Side-chain replacements in a minibinder against a Verrucomicrobiales ABM domain-containing protein

Target, the ABM domain-containing protein: MVFVNLQLRIKKGLESEFIEELNVLLKETRAYEGCHAVYFIQNQDDPSNLEFCSKWDSRQHYENYLQWRIDSGILEDVSNRYGDGDPVWRYFDLVSEF

Starting minibinder, 68 residues: METALERELRRILREEGFPEEEEVVRVYREARRNGQGQLSALLIILFRYRENPEYRAVFRRIYRALAQ

Here is the predicted structure of the unmutated complex.
């Protein structure tokens, strides 16, 4: 079980529109093979910082999902419209869940 | 010192005739220094060059080749 964090910087003034569009897309993410949970979160002190936290059966399951998004072109399209900096991926072992 | 993955990245870029080879390697190294894994660093490069469809094809090929 892996916990994946993806940190984004979003163009100022476009955060709400980004959220609305991603809420539609994230339903597909949650349904993808190996996904157990998706949390879409926004930094209260820096609203242009939005992140995904997700649980997957393995790192390979997440990377399969990511490849699918890359192959469709949606990742580049969304980044062109909303992105304002490099994404940051971090991968964690899920040590405990309470 | 250049790693094996950096050498292979340069090789593919040269084969494709990519004009900004040194900048691409610099972006890769910066991402690695900032704690990103090899594959995530390659994805960051893909995202930085995402507006040019020809470059996207090159970097998708690079990702597939180096993610093996």
């Amino acid at each position: 079980m892996v916990f994946v964090n993806l940190q984004l910087r979003i163009k100022k003034g476009l955060e709400s529109e980004f959220i609305e569009e991603l809420n539609v897309l994230l339903k597909e993410t949650r349904a993808y093979e190996g996904c157990h949970a998706v949390y879409f979160i926004q930094n209260q002190d820096d609203p242009s910082n939005l992140e995904f936290c997700s649980k997957w059966d393995s790192r390979q399951h997440y990377e399969n999902y990511l490849q699918w998004r890359i192959d469709s072109g949606i990742l580049e399209d969304v980044s062109n419209r909303y992105g304002d900096g490099d994404p940051v991926w971090r991968y964690f072992d899920l040590v405990s869940e309470f | 010192m250049e790693t094996a993955l950096e050498r292979e990245l340069r090789r593919i870029l040269r084969e494709e005739g990519f004009p900004e080879e040194e900048e691409v390697v610099r972006v890769y190294r910066e991402a690695r220094r900032n704690g990103q894994g090899q594959l995530s660093a390659l994805l960051i490069i893909l995202f930085r060059y995402r507006e040019n469809p020809e470059y996207r094809a090159v970097f998708r090929r690079i990702y597939r080749a180096l993610a093996q």

The site comprised a helical stretch of the target from Arg59 to Asn80, a loop carrying Asp86 and Pro87, and strand residues including Trp89 and Tyr91. The binder met it with helix 3, the flanking loops and helix 4. All structures and binding outcomes here were computed, not measured.

1. Ser40Ile replaced a helix 3 serine that lay against target Trp89. The predicted outcome was a large gain of affinity, and the variant became the running best. Isoleucine kept that contact, while binder Gly35 and Gln36 gained hydrogen bonds to target Arg59 and Tyr91, respectively. A nonpolar side chain probably suited the tryptophan ring better than a hydroxyl.

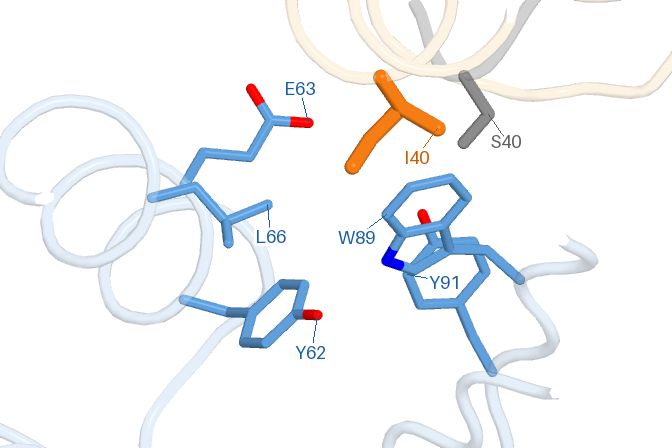
Ser40Ile, with the old side chain gray, the new one orange, and target residues including Leu66, Trp89 and Tyr91 blue. The close-ups each come from a single predicted structure, whose polar contacts are dashed; only those that persist from model to model count as bonds in the text.

2. Ile44Glu changed a helix 3 residue that also touched target Trp89. Of the two designs, the better predicted binder was the running best, by far. The variant could not be placed reliably on the target. A carboxylate may have been costly to bury beside the ring.

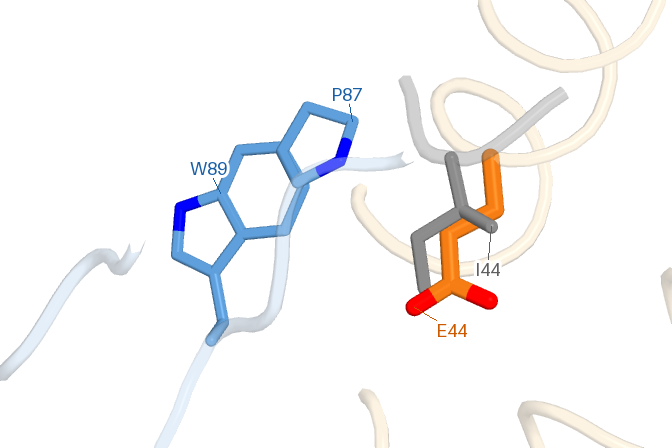
Ile44Glu with target Pro87 and Trp89.

3. Arg50Thr shortened a loop residue that lay along target Ser79, Gly83 and Asp84 and hydrogen-bonded to Asn80 and Gly83. The resulting binder was modelled as about as tight as the running best, which was kept. Threonine hydrogen-bonded to target Ser79 and Asn80, perhaps compensating for its shorter reach.

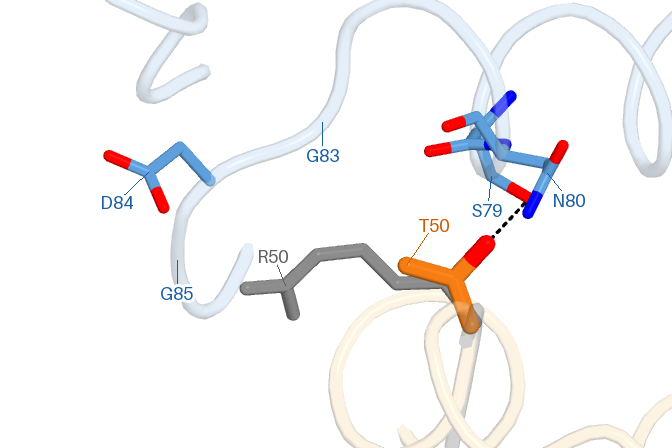
Arg50Thr with target Ser79, Asn80, Gly83 and Asp84.

4. Gly35Phe added a ring at a loop position whose backbone hydrogen-bonded to target Arg59. Against the running best, the computed outcome was a large loss. No dependable bound arrangement emerged. The loop may have needed glycine's small size or backbone freedom.

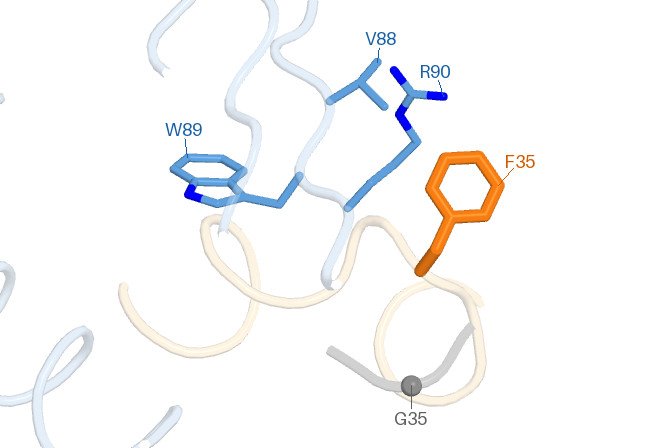
Gly35Phe laid onto the earlier design's pose, with target Val88, Trp89 and Arg90.

5. Tyr49Phe removed a hydroxyl from a helix 3 residue with no lasting target contact. Binding was expected to be stronger than the running best's, and the replacement was carried forward. Phenylalanine also stayed off the target. Binder Arg56 gained a salt bridge to target Asp77, but the contacts offered no direct explanation.

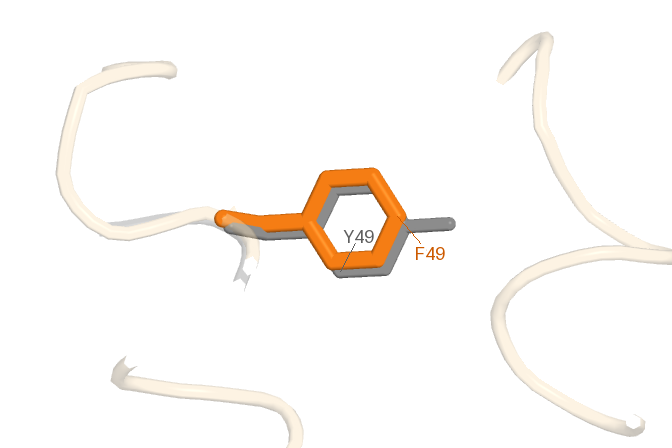
Tyr49Phe, with no target residue near enough to draw.

6. Leu39Ala trimmed a helix 3 residue that rested against target Glu63, Gln67 and Ile70. The prediction was a large loss of affinity, so leucine stayed. Alanine only grazed Ile70, suggesting that leucine's length was needed to cover this part of the target helix.

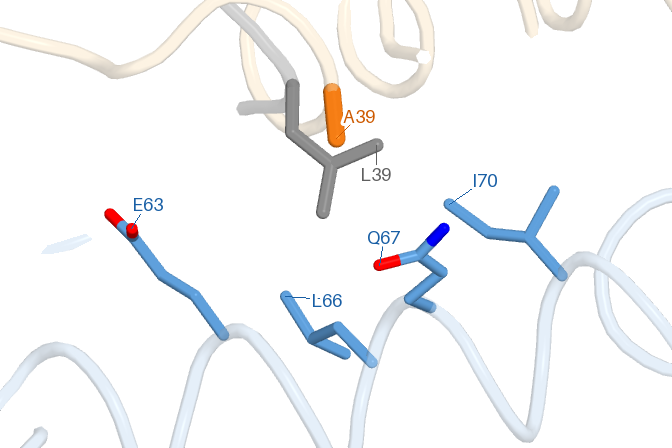
Leu39Ala with target Glu63, Leu66, Gln67 and Ile70.

7. Leu43Phe and Phe47Tyr in helix 3 came with Tyr63Trp in helix 4. Leu43 had touched target Ile70, Leu75 and Trp89; Phe47, target Leu8, Ser79 and Pro87; and Tyr63, target Ile70 and Asp71. The running best was much the better predicted binder. Phe43 kept its partners and Trp63 still hydrogen-bonded to Asp71, but Tyr47 left Leu8 and bonded to the target loop's backbone. Binder Gly35 and Gln36 lost their bonds to target Arg59 and Tyr91. Added bulk may have shifted the binder, though no single replacement could be blamed.

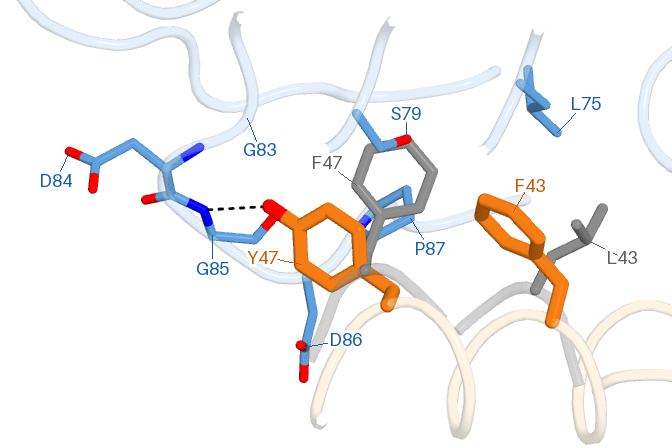
Phe47Tyr and Leu43Phe with target Leu75, Ser79 and Gly83 through Pro87.

8. Ala4Pro, Arg48His and Ala67Leu fell in helices 1, 3 and 4. Only Arg48 had made a steady contact, a salt bridge to target Asp86. The resulting binder was modelled as tighter and became the running best. His48 lay against Asp86 and hydrogen-bonded to it, Leu67 brushed target Gln67, and Pro4 stayed clear. The salt bridge appeared dispensable, but the source of the gain was not isolated.

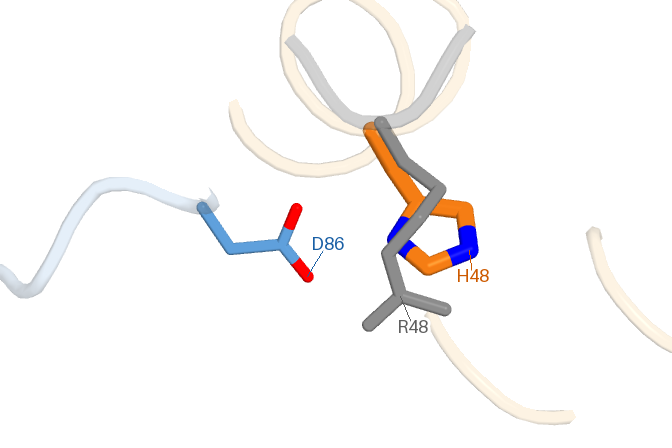
Arg48His with target Asp86.

9. Leu39Ala was combined with Ile45Leu in helix 3 and Glu51Asp in the following loop. Leu39 had covered target Glu63, Gln67 and Ile70, Ile45 had no regular partner, and Glu51 had formed a salt bridge with target Lys11. The computed outcome was a large loss relative to the running best. Ala39 scarcely reached Ile70, Asp51 lost the salt bridge, and Leu45 remained uninvolved. Given variant 6, Leu39Ala alone could have accounted for this.

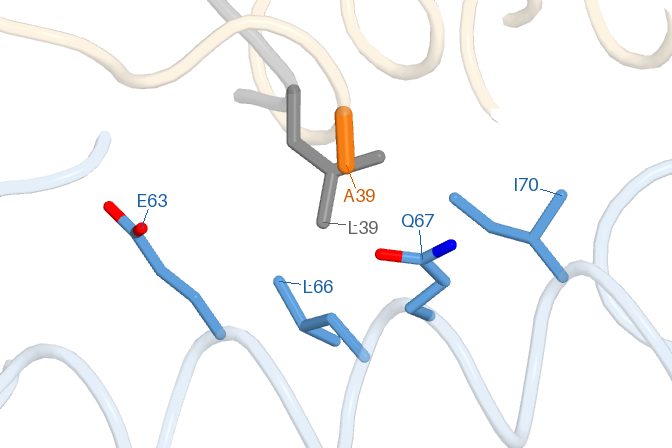
Leu39Ala in the combined variant, with target Glu63, Leu66, Gln67 and Ile70.

10. Tyr63Phe removed the hydroxyl from a helix 4 residue that touched target Ile70 and hydrogen-bonded to Asp71. Binding was expected to be far weaker than the running best's. The ring still met Ile70, but the hydrogen bond was gone, which pointed to the hydroxyl as an important partner for the target's carboxylate.

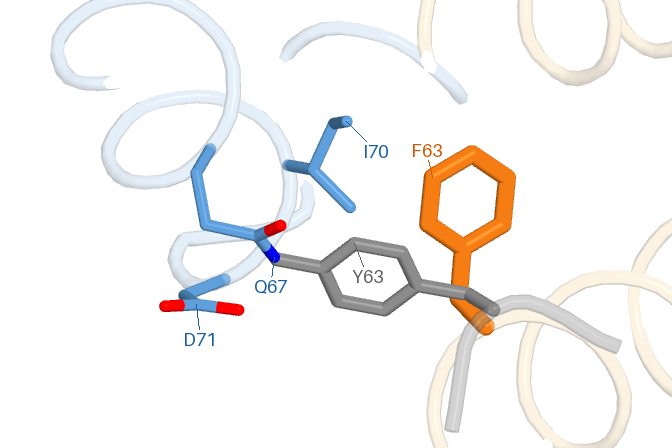
Tyr63Phe with target Gln67, Ile70 and Asp71.

11. Gln36Asn, Ile40Ala and Leu43Val shortened a loop residue and two in helix 3. Gln36 had hydrogen-bonded to target Trp89 and Tyr91, Ile40 had touched Trp89, and Leu43 had sat among target Leu66, Ile70, Leu75 and Trp89. The predicted outcome was a gain of affinity, and all three were carried forward. Asn36 kept the Tyr91 bond, Ala40 still met Trp89, and Val43 lost only Leu66. Binder Leu39, Ile44 and Phe47 newly reached target Leu66, Pro87 and Gly83, respectively. Together, the smaller side chains may have let the helix settle more snugly.

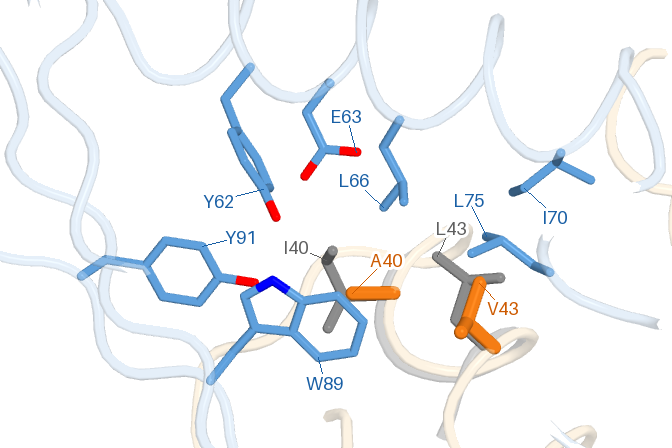
Leu43Val and Ile40Ala with target Leu66, Ile70, Leu75 and Trp89.

12. Ile44Asp put an acid where isoleucine had contacted target Pro87 and Trp89. Between the two, the predictions strongly favored the running best. Aspartate kept Pro87, lost Trp89 and sat close to target Asp86. Charge repulsion and lost nonpolar contact were likely causes, consistent with the glutamate result.

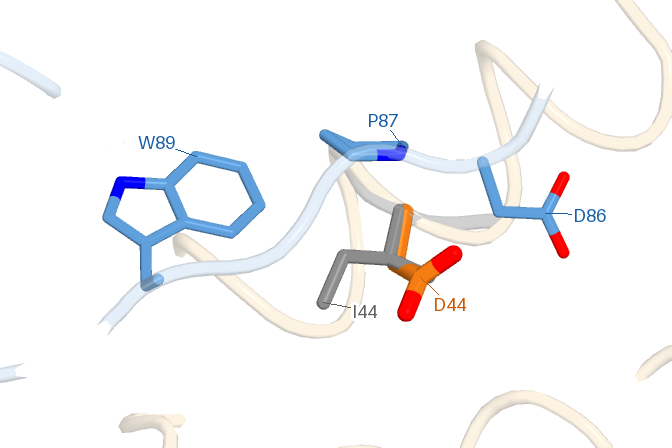
Ile44Asp with target Asp86, Pro87 and Trp89.

13. Phe59Tyr added a hydroxyl to a helix 4 ring lying against target Ile70 and Glu76. The variant was modelled as binding about as tightly as the running best and was not adopted. Tyrosine kept only Glu76, while binder Arg50 gained a salt bridge to target Asp86. Gains and losses across the interface may have cancelled.

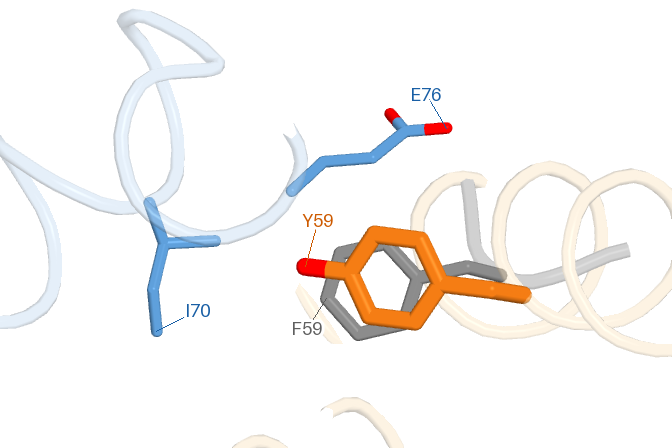
Phe59Tyr with target Ile70 and Glu76.

14. Phe47Glu replaced the helix 3 ring nestled among target Leu8, Ser79, Gly83 and Pro87. Compared with the running best, the computed outcome was a large loss. Glutamate hydrogen-bonded to Ser79 and touched Pro87 but no longer reached Leu8 or Gly83. The polar bond apparently could not repay the loss of a buried ring.

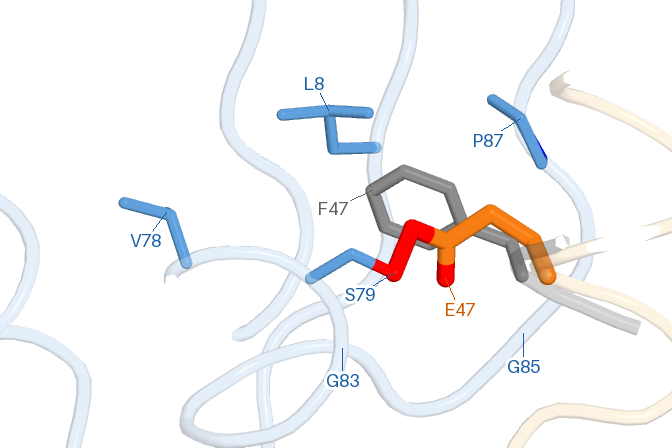
Phe47Glu with target Leu8, Ser79, Gly83 and Pro87.

15. Ala40Ser restored the starting residue where alanine had touched target Trp89. Binding was expected to be weaker than the running best's, so alanine stayed. Serine still met Trp89, but binder Asn36 lost its hydrogen bond to target Tyr91. As in variant 1, a nonpolar residue here seemed to support the neighboring loop's contacts.

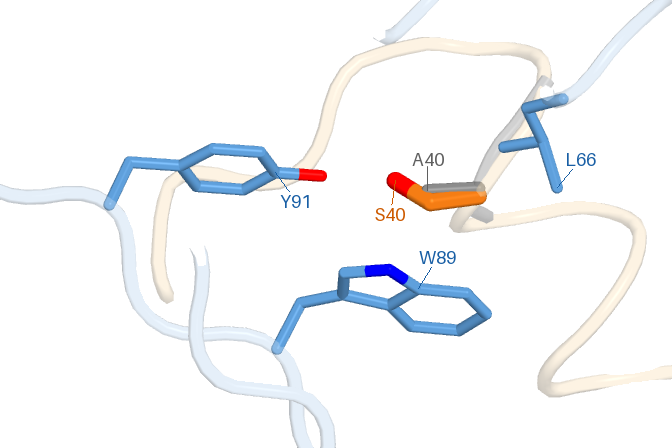
Ala40Ser with target Leu66, Trp89 and Tyr91.

16. Ile44Thr, Leu46Ser and Tyr63Gln made helices 3 and 4 more polar. Ile44 had touched target Pro87 and Trp89; Leu46, target Leu75 and Glu76; and Tyr63, target Gln67, Ile70 and Asp71. The prediction was a large loss of affinity, and the running best stood. Thr44 kept only Pro87, Ser46 merely skimmed target Ser79, and Gln63 bonded to the Ile70 backbone instead of Asp71. Lost nonpolar surface and the missing Asp71 bond probably contributed, in unknown shares.

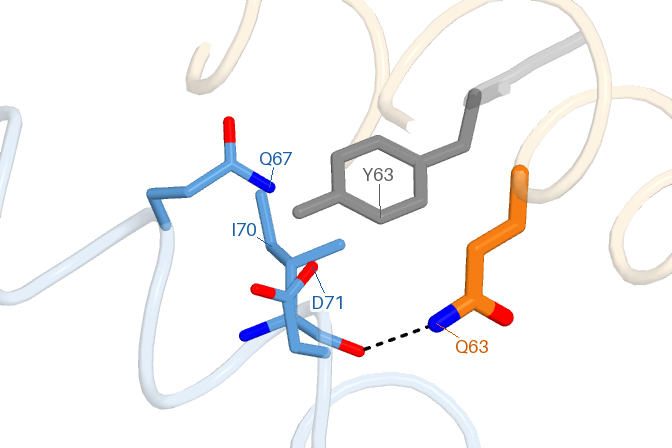
Tyr63Gln with target Gln67, Ile70 and Asp71.

The overall best was variant 11, predicted to bind far better than the start, with a confidently modelled interface. It carried Ala4Pro, Gln36Asn, Ser40Ala, Leu43Val, Arg48His, Tyr49Phe and Ala67Leu.

Final sequence: METPLERELRRILREEGFPEEEEVVRVYREARRNGNGQLAALVIILFHFRENPEYRAVFRRIYRALLQ

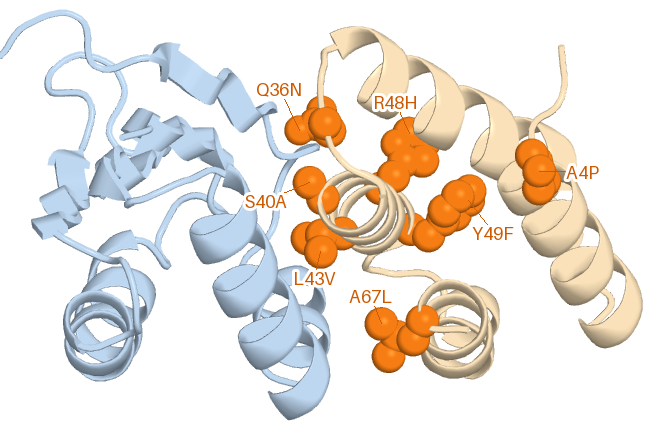
The final complex, with the target pale blue, the binder pale orange, and side chains differing from the start as orange spheres.

The predictions favored a nonpolar face on binder helix 3: leucine at 39 against the target helix around Ile70, isoleucine at 44 over target Pro87 and Trp89, and phenylalanine at 47 reaching target Leu8. At binder position 40, alanine and isoleucine each fared better than serine. Compact residues at 36, 40 and 43 were favored as a set. Around this core, the predictions preferred glycine at 35 and a tyrosine at 63 able to hydrogen-bond to target Asp71, while binder positions 50 and 59 tolerated the replacements tried. They disfavored acids at 44 or 47, near the target's acidic loop, along with alanine at 39, a bulky ring at 35, joint enlargement of 43, 47 and 63, and joint polar replacement of 44, 46 and 63.